Fitting a minibinder to a nuclear transport factor 2 family protein

How do you bind a surface that is charged in one place and greasy right next door? This site, on a nuclear transport factor 2 family protein from Actinomycetota, puts lysine and arginine on the same helix as phenylalanine and alanines, with a histidine on a nearby strand. A binder has to cover the nonpolar parts without stranding the polar groups.

Target sequence: MDRSFFHRYLSAWGARDVDALMAFFTDDVVFRDTTTGHGATGSAKMRRFAEASFASYPDSHFELRTHVCDGTTFAMEWVMRPGDIPGVSFGRIIDGRIAEQRDYWDGRLLP

Starting binder, 94 residues: NEIEEKIRKFVERLRKETGLSPEEIREILERLAEALENGDEDRLIEAYKEFIKELRKKGRYNFRFAWEFFDFFDEIFDDDFDSDVIDELRRFIR

The predicted pose of the binder on its target:
Amino acid sequence: MDRSFFHRYLSAWGARDVDALMAFFTDDVVFRDTTTGHGATGSAKMRRFAEASFASYPDSHFELRTHVCDGTTFAMEWVMRPGDIPGVSFGRIIDGRIAEQRDYWDGRLLP
Amino acid sequence: NEIEEKIRKFVERLRKETGLSPEEIREILERLAEALENGDEDRLIEAYKEFIKELRKKGRYNFRFAWEFFDFFDEIFDDDFDSDVIDELRRFIR
């Protein structure tokens, strides 16, 4: 996957467009935010997790920094704004959709 | 039972960790009970948004606890057309 894919994915989070965001995930996605210790397994729970994330960080948007992808495994470095909070997403892509993702970021930097 | 214990532990943490008044807690739990009873995802998310808003007003916002709140009711929502769960929740509201 190229930079355009990851930029569009982060843009869906920043737009808080749950329908657009869900199109990036496989039906059996496993998502975990290691900073909060919470996440979602499967599309239905992932949708509610995304809505809760939108509520928890209602002004957030993400700027893509560096990314790597070897065809299936990806890592992307981003900055969450406001607050300039750096983070990394690590995961796996199957058939052009995210099947696994784990996020690492420092919640102490929230504004 | 297991569901009753989960509800009890959650209500105890609401009381101890949020600084919300008994009336504020009752109102949050009633909105959640209505969302669960109707299978209404929009009401669940709105109740969560209101909870976050009240925590921020009190200066008690802890994003880890906010996510535990969400996970608890999301788990019940996935499994919940069982009237026993809703009855148990309302018992704690009384």

The binder meets the site through its third and fourth helices. Each mutant is compared with the working design, the best one up to that point. All structures and effects on binding here are a model's predictions, not measurements.

1. Arg64Asn leaves predicted binding about the same. On binder helix 4, the arginine only grazes target Thr35, and the asparagine grazes target His38 instead. Neither seems to contribute much, and the working design keeps Arg64.

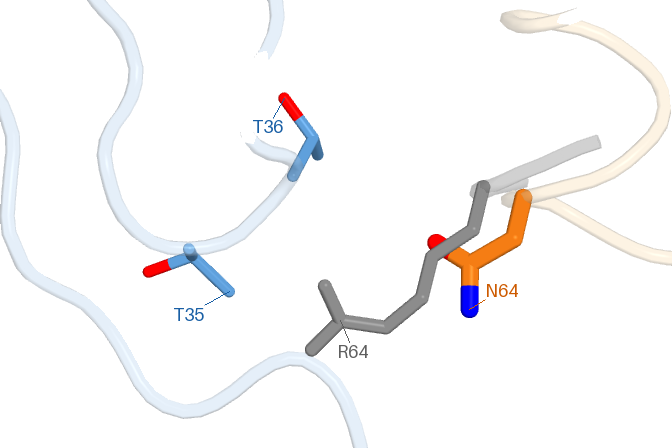
Arg64Asn near target Thr35 and Thr36, with the old side chain gray, the new one orange and target residues blue. These views use one predicted model apiece and draw its polar contacts as dashes; some don't hold up in repeat predictions, and the text doesn't count them.

2. Asp74Arg makes predicted binding much weaker. The aspartate, on helix 4, forms salt bridges with target Lys45 and Arg48, whereas the mutant cannot be placed on the target with confidence. The likely cause is that a positive charge now faces positive neighbors. Asp74 stays.

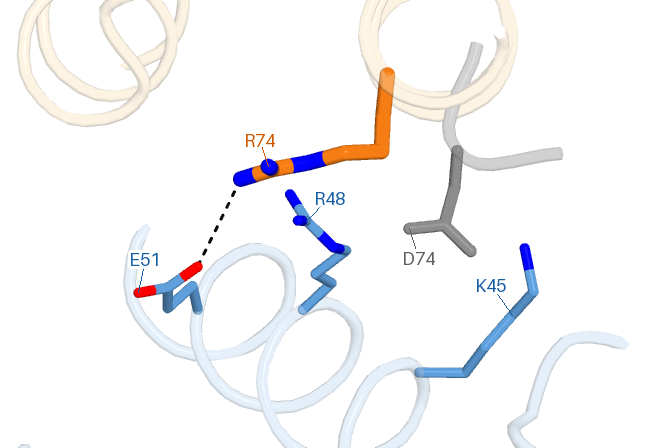
Asp74Arg with target Lys45, Arg48 and Glu51.

3. With Glu68Tyr, predicted binding is weaker. The glutamate on helix 4 just brushes target His38. A bulky ring may fit that spot poorly, but the mutant has no reliable pose to confirm this, and it is dropped.

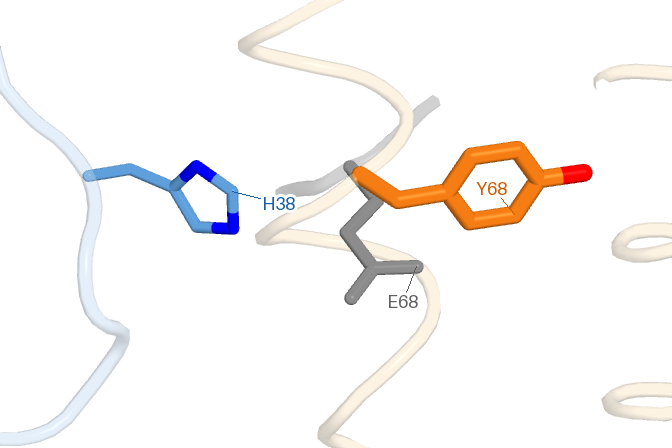
Glu68Tyr beside target His38, with the mutant laid onto the earlier design's pose.

4. Tyr61His has no real effect on predicted binding. This binder loop position goes from slight contact with target Ser56 to no consistent contact. Elsewhere, binder Arg56 picks up target Pro58 while binder Phe63 loses target Thr36. The position looks peripheral, and the tyrosine remains.

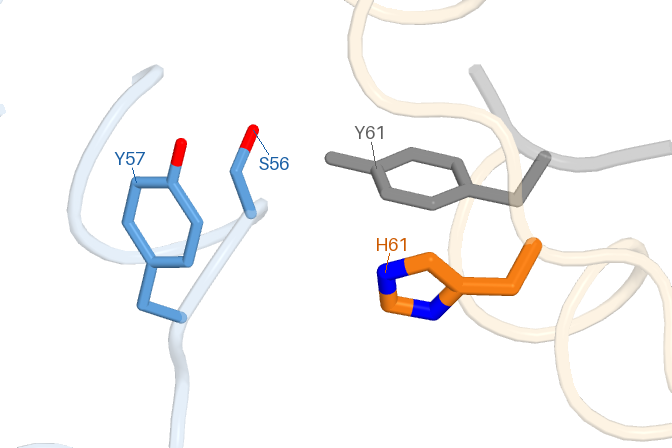
Tyr61His near target Ser56 and Tyr57.

5. Glu75Asn gives stronger predicted binding. The glutamate on helix 4 has no lasting contact with the target, but the shorter, neutral asparagine hydrogen-bonds to target Lys45. Binder Phe63 also gains target Trp105, while binder Trp67 loses target Thr36. A well-placed amide is plausibly worth more here than a charge that never engages. Asn75 joins the working design.

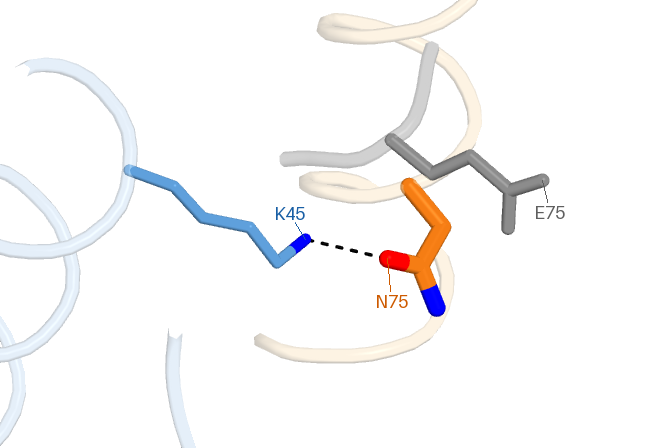
Glu75Asn with target Lys45.

6. For Phe63Val, predicted binding is essentially unchanged. The phenylalanine on helix 4 lies against target Thr36, Trp105 and Leu110. Valine keeps Leu110 and trades the others for target Tyr57, so this patch apparently accepts a smaller hydrophobic group. With nothing gained, Phe63 is retained.

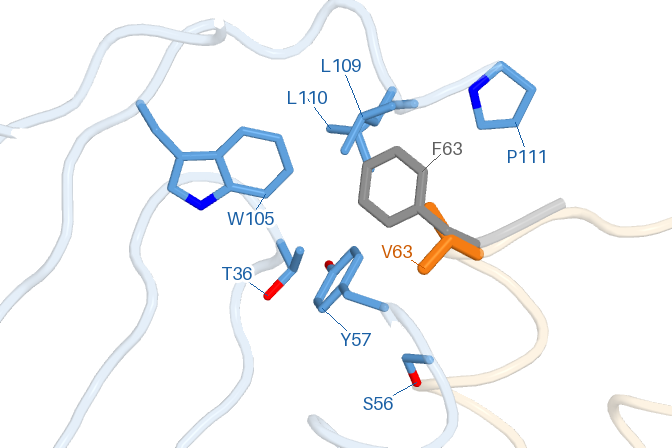
Phe63Val among target Thr36, Tyr57, Trp105 and Leu110.

7. Glu41Asp leaves predicted binding where it was. Both acids, on helix 3, rest against target Arg48, and the aspartate adds a salt bridge to it. Binder Ile52 also settles onto target Ala55. The extra contacts bring no clear benefit, perhaps because other binder acids already pair with Arg48. Glu41 stays.

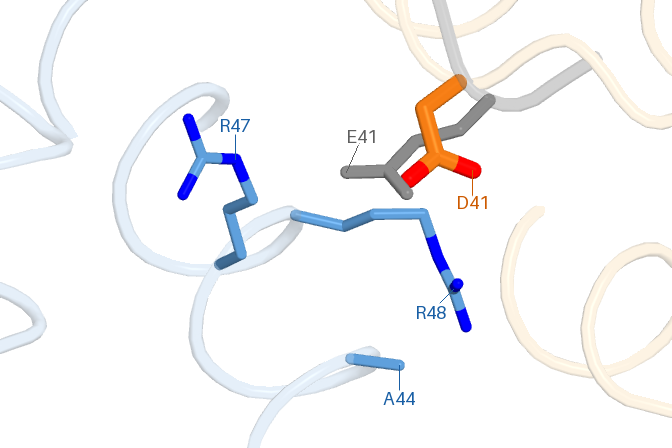
Glu41Asp near target Ala44, Arg47 and Arg48.

8. Predicted binding is far weaker with Phe70Pro. The ring on helix 4 covers target Arg48, Phe49 and Ala52, and without it the model finds no convincing pose. Proline offers much less nonpolar surface and lacks the backbone NH that a helix needs, so both lost packing and distortion could contribute. The mutant is discarded.

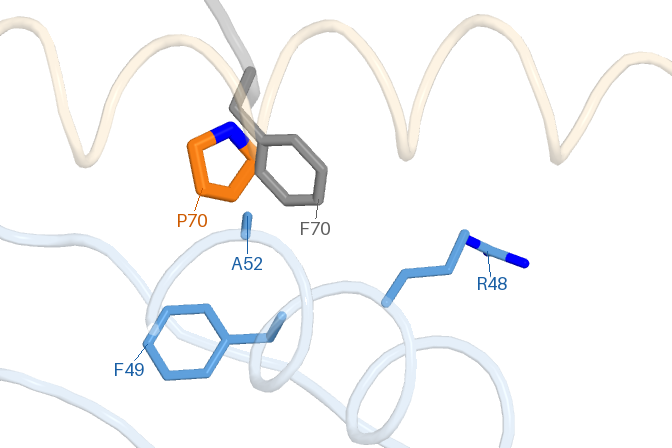
Phe70Pro with target Arg48, Phe49 and Ala52.

9. Phe77Leu also weakens predicted binding sharply. The phenylalanine on helix 4 sits against target Arg48, which leucine hardly reaches. The hydrogen bond from binder Asn75 to target Lys45 disappears too, although binder Trp67 regains target Thr36. An aromatic face can interact favorably with arginine's flat, charged end, which may be what leucine lacks. Phe77 stays.

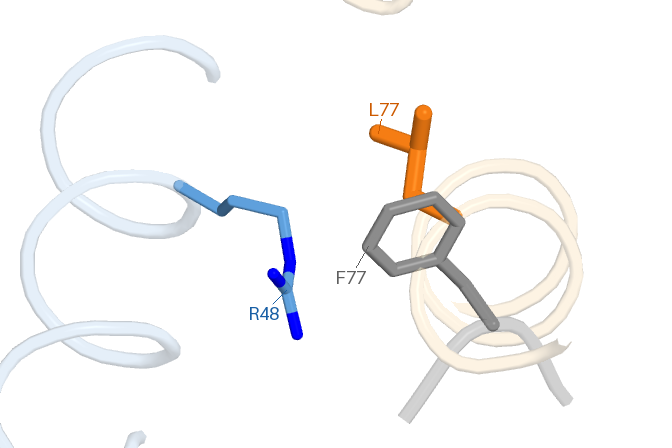
Phe77Leu beside target Arg48.

10. Glu68Asp strengthens predicted binding. Where glutamate only skims target His38, aspartate forms a hydrogen bond to it, and binder Trp67 recovers its packing against target Thr36. The charge is the same, so the shorter side chain probably positions the carboxylate better. That fits the tyrosine result too, if this spot prefers a compact partner. The working design now carries Glu75Asn+Glu68Asp.

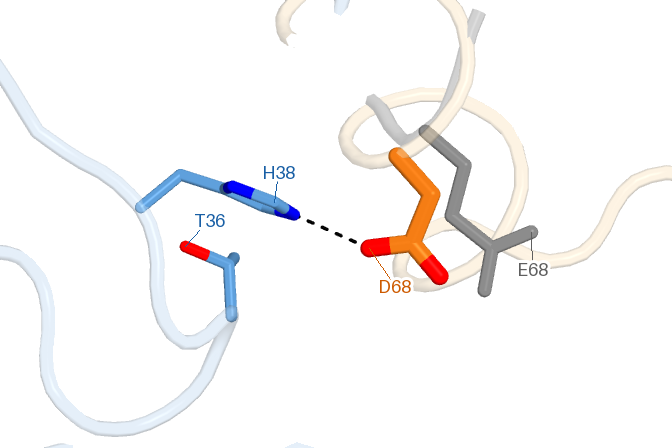
Glu68Asp with target Thr36 and His38.

11. Phe77Ile produces much weaker predicted binding. Isoleucine still contacts target Arg48, and the mutant even adds packing between binder Phe70 and target Phe49, plus a salt bridge from binder Asp78 to target Lys45. These contacts do not explain the drop. Taken with leucine, the result suggests that the aromatic ring itself matters, so Phe77 is kept.

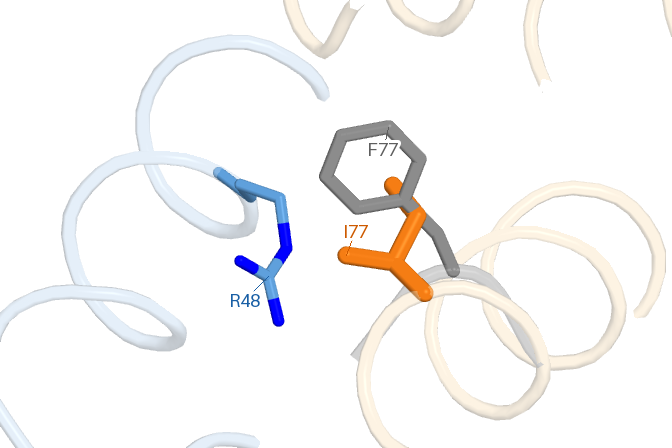
Phe77Ile beside target Arg48.

12. Ile52Asn makes little difference to predicted binding. Either side chain, on helix 3, sits at the fringe of target Ala55 and Ser56. Such light contact probably explains why polarity hardly matters here. The isoleucine remains.

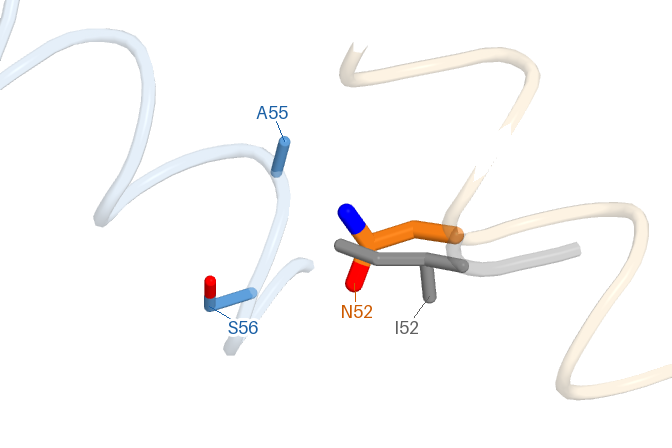
Ile52Asn near target Ala55 and Ser56.

13. Under Trp67Tyr, predicted binding becomes far weaker. The tryptophan on helix 4 nestles among target Thr36, His38, Phe49, Ala52, Ser53 and Ser56 and hydrogen-bonds to target Tyr57. Tyrosine still lies against His38, Phe49 and Ser56 and forms hydrogen bonds with Ser53, including its backbone, but gives up Thr36, Ala52 and Tyr57. The new bonds seemingly cannot replace the fit of the larger indole, and Trp67 stays.

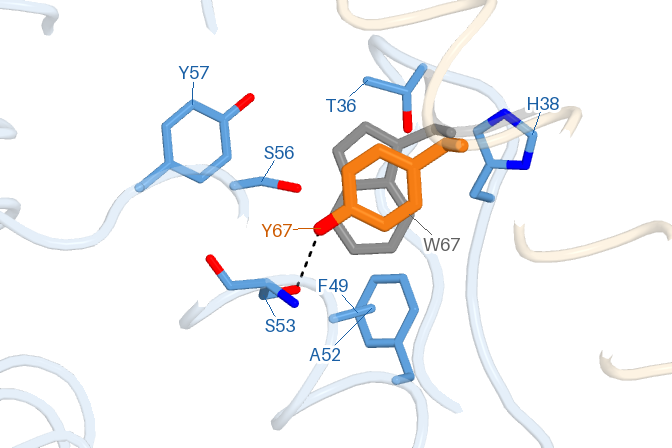
Trp67Tyr among target Thr36, His38, Phe49, Ala52, Ser53, Ser56 and Tyr57.

14. Asp74Asn leads to much weaker predicted binding. The salt bridges to target Lys45 and Arg48 give way to hydrogen bonds with Arg48 and the Lys45 backbone. Binder Asn75 loses its bond to Lys45, and the packing of the helix 4 aromatics shifts. Because asparagine is nearly the same size as aspartate, the missing negative charge is the likely cause, consistent with the arginine mutant. Asp74 is retained.

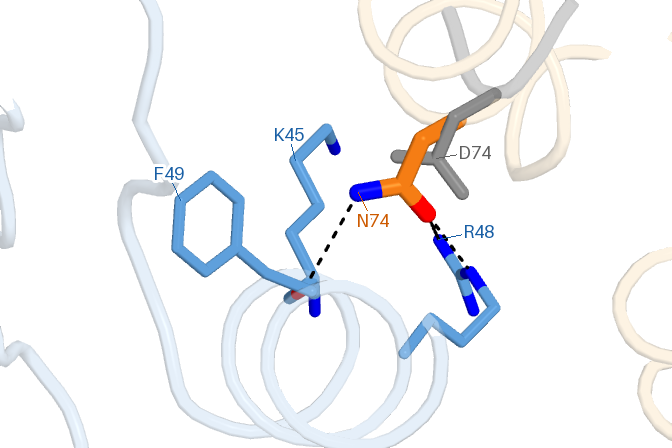
Asp74Asn with target Lys45, Arg48 and Phe49.

15. Phe70His is far weaker in predicted binding. Phenylalanine presses against target Arg48 and Ala52, while the histidine mutant has no trustworthy pose. Histidine keeps a ring and a normal backbone but is smaller and more polar. Together with proline, it points to a need for a large nonpolar surface, and Phe70 stays.

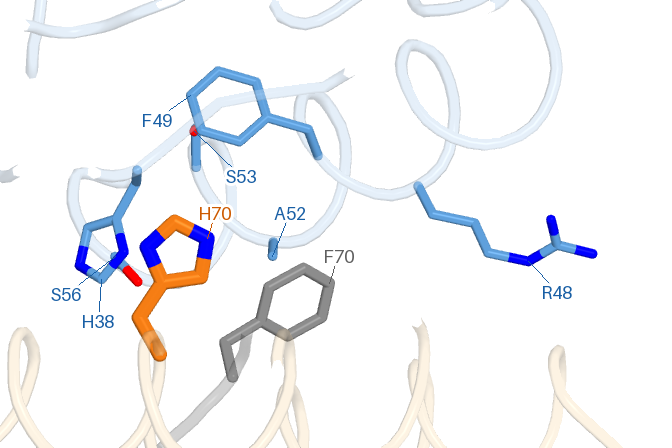
Phe70His near target His38, Arg48, Phe49 and Ala52.

16. Lys49Arg yields stronger predicted binding. Both side chains, on helix 3, lean on target Ala55, so the contacts offer no explanation. Arginine's broader tip might cover that surface better, but this is a guess. Arg49 is carried forward.

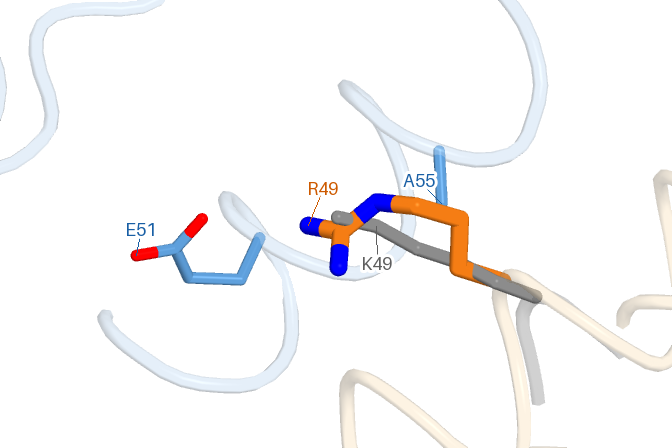
Lys49Arg near target Glu51 and Ala55.

The best design overall is Lys49Arg+Glu68Asp+Glu75Asn. Its predicted binding is much stronger than that of the starting binder, and its interface is modelled with confidence.

Final sequence: NEIEEKIRKFVERLRKETGLSPEEIREILERLAEALENGDEDRLIEAYREFIKELRKKGRYNFRFAWDFFDFFDNIFDDDFDSDVIDELRRFIR

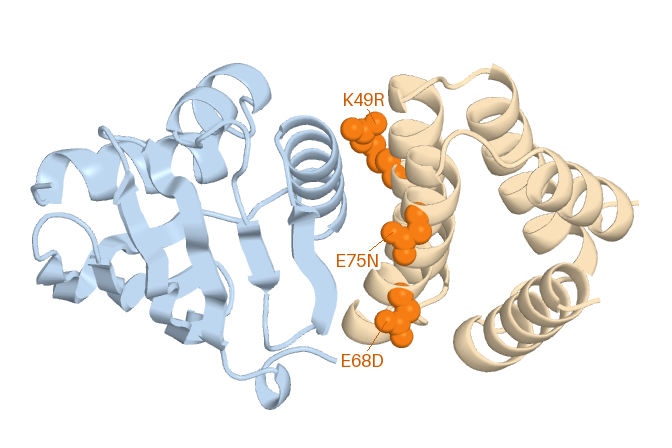
The final complex, with the target pale blue, the binder pale orange and the side chains changed from the start as orange spheres.

So what does this target want? The predictions favor an aromatic core on binder helix 4: tryptophan at 67 reaching target Phe49 and Tyr57, phenylalanine at 70 over target Arg48 and Ala52, and phenylalanine at 77 against Arg48. They also favor a negative charge at binder 74, facing target Lys45 and Arg48. Around that core, short polar side chains do well, with binder Asp68 bonding to target His38 and binder Asn75 to target Lys45. On helix 3, arginine is preferred to lysine at 49.

Binder Ile45, Tyr48, Arg56, Asp71 and Asp78 also contact the target, but their preferences are untested. Binder positions 41, 52, 61, 63 and 64 each tolerate the substitution tried. The changes to avoid, by these predictions, are neutralizing or reversing the charge at 74, tyrosine at 67 or 68, proline or histidine at 70, and leucine or isoleucine at 77.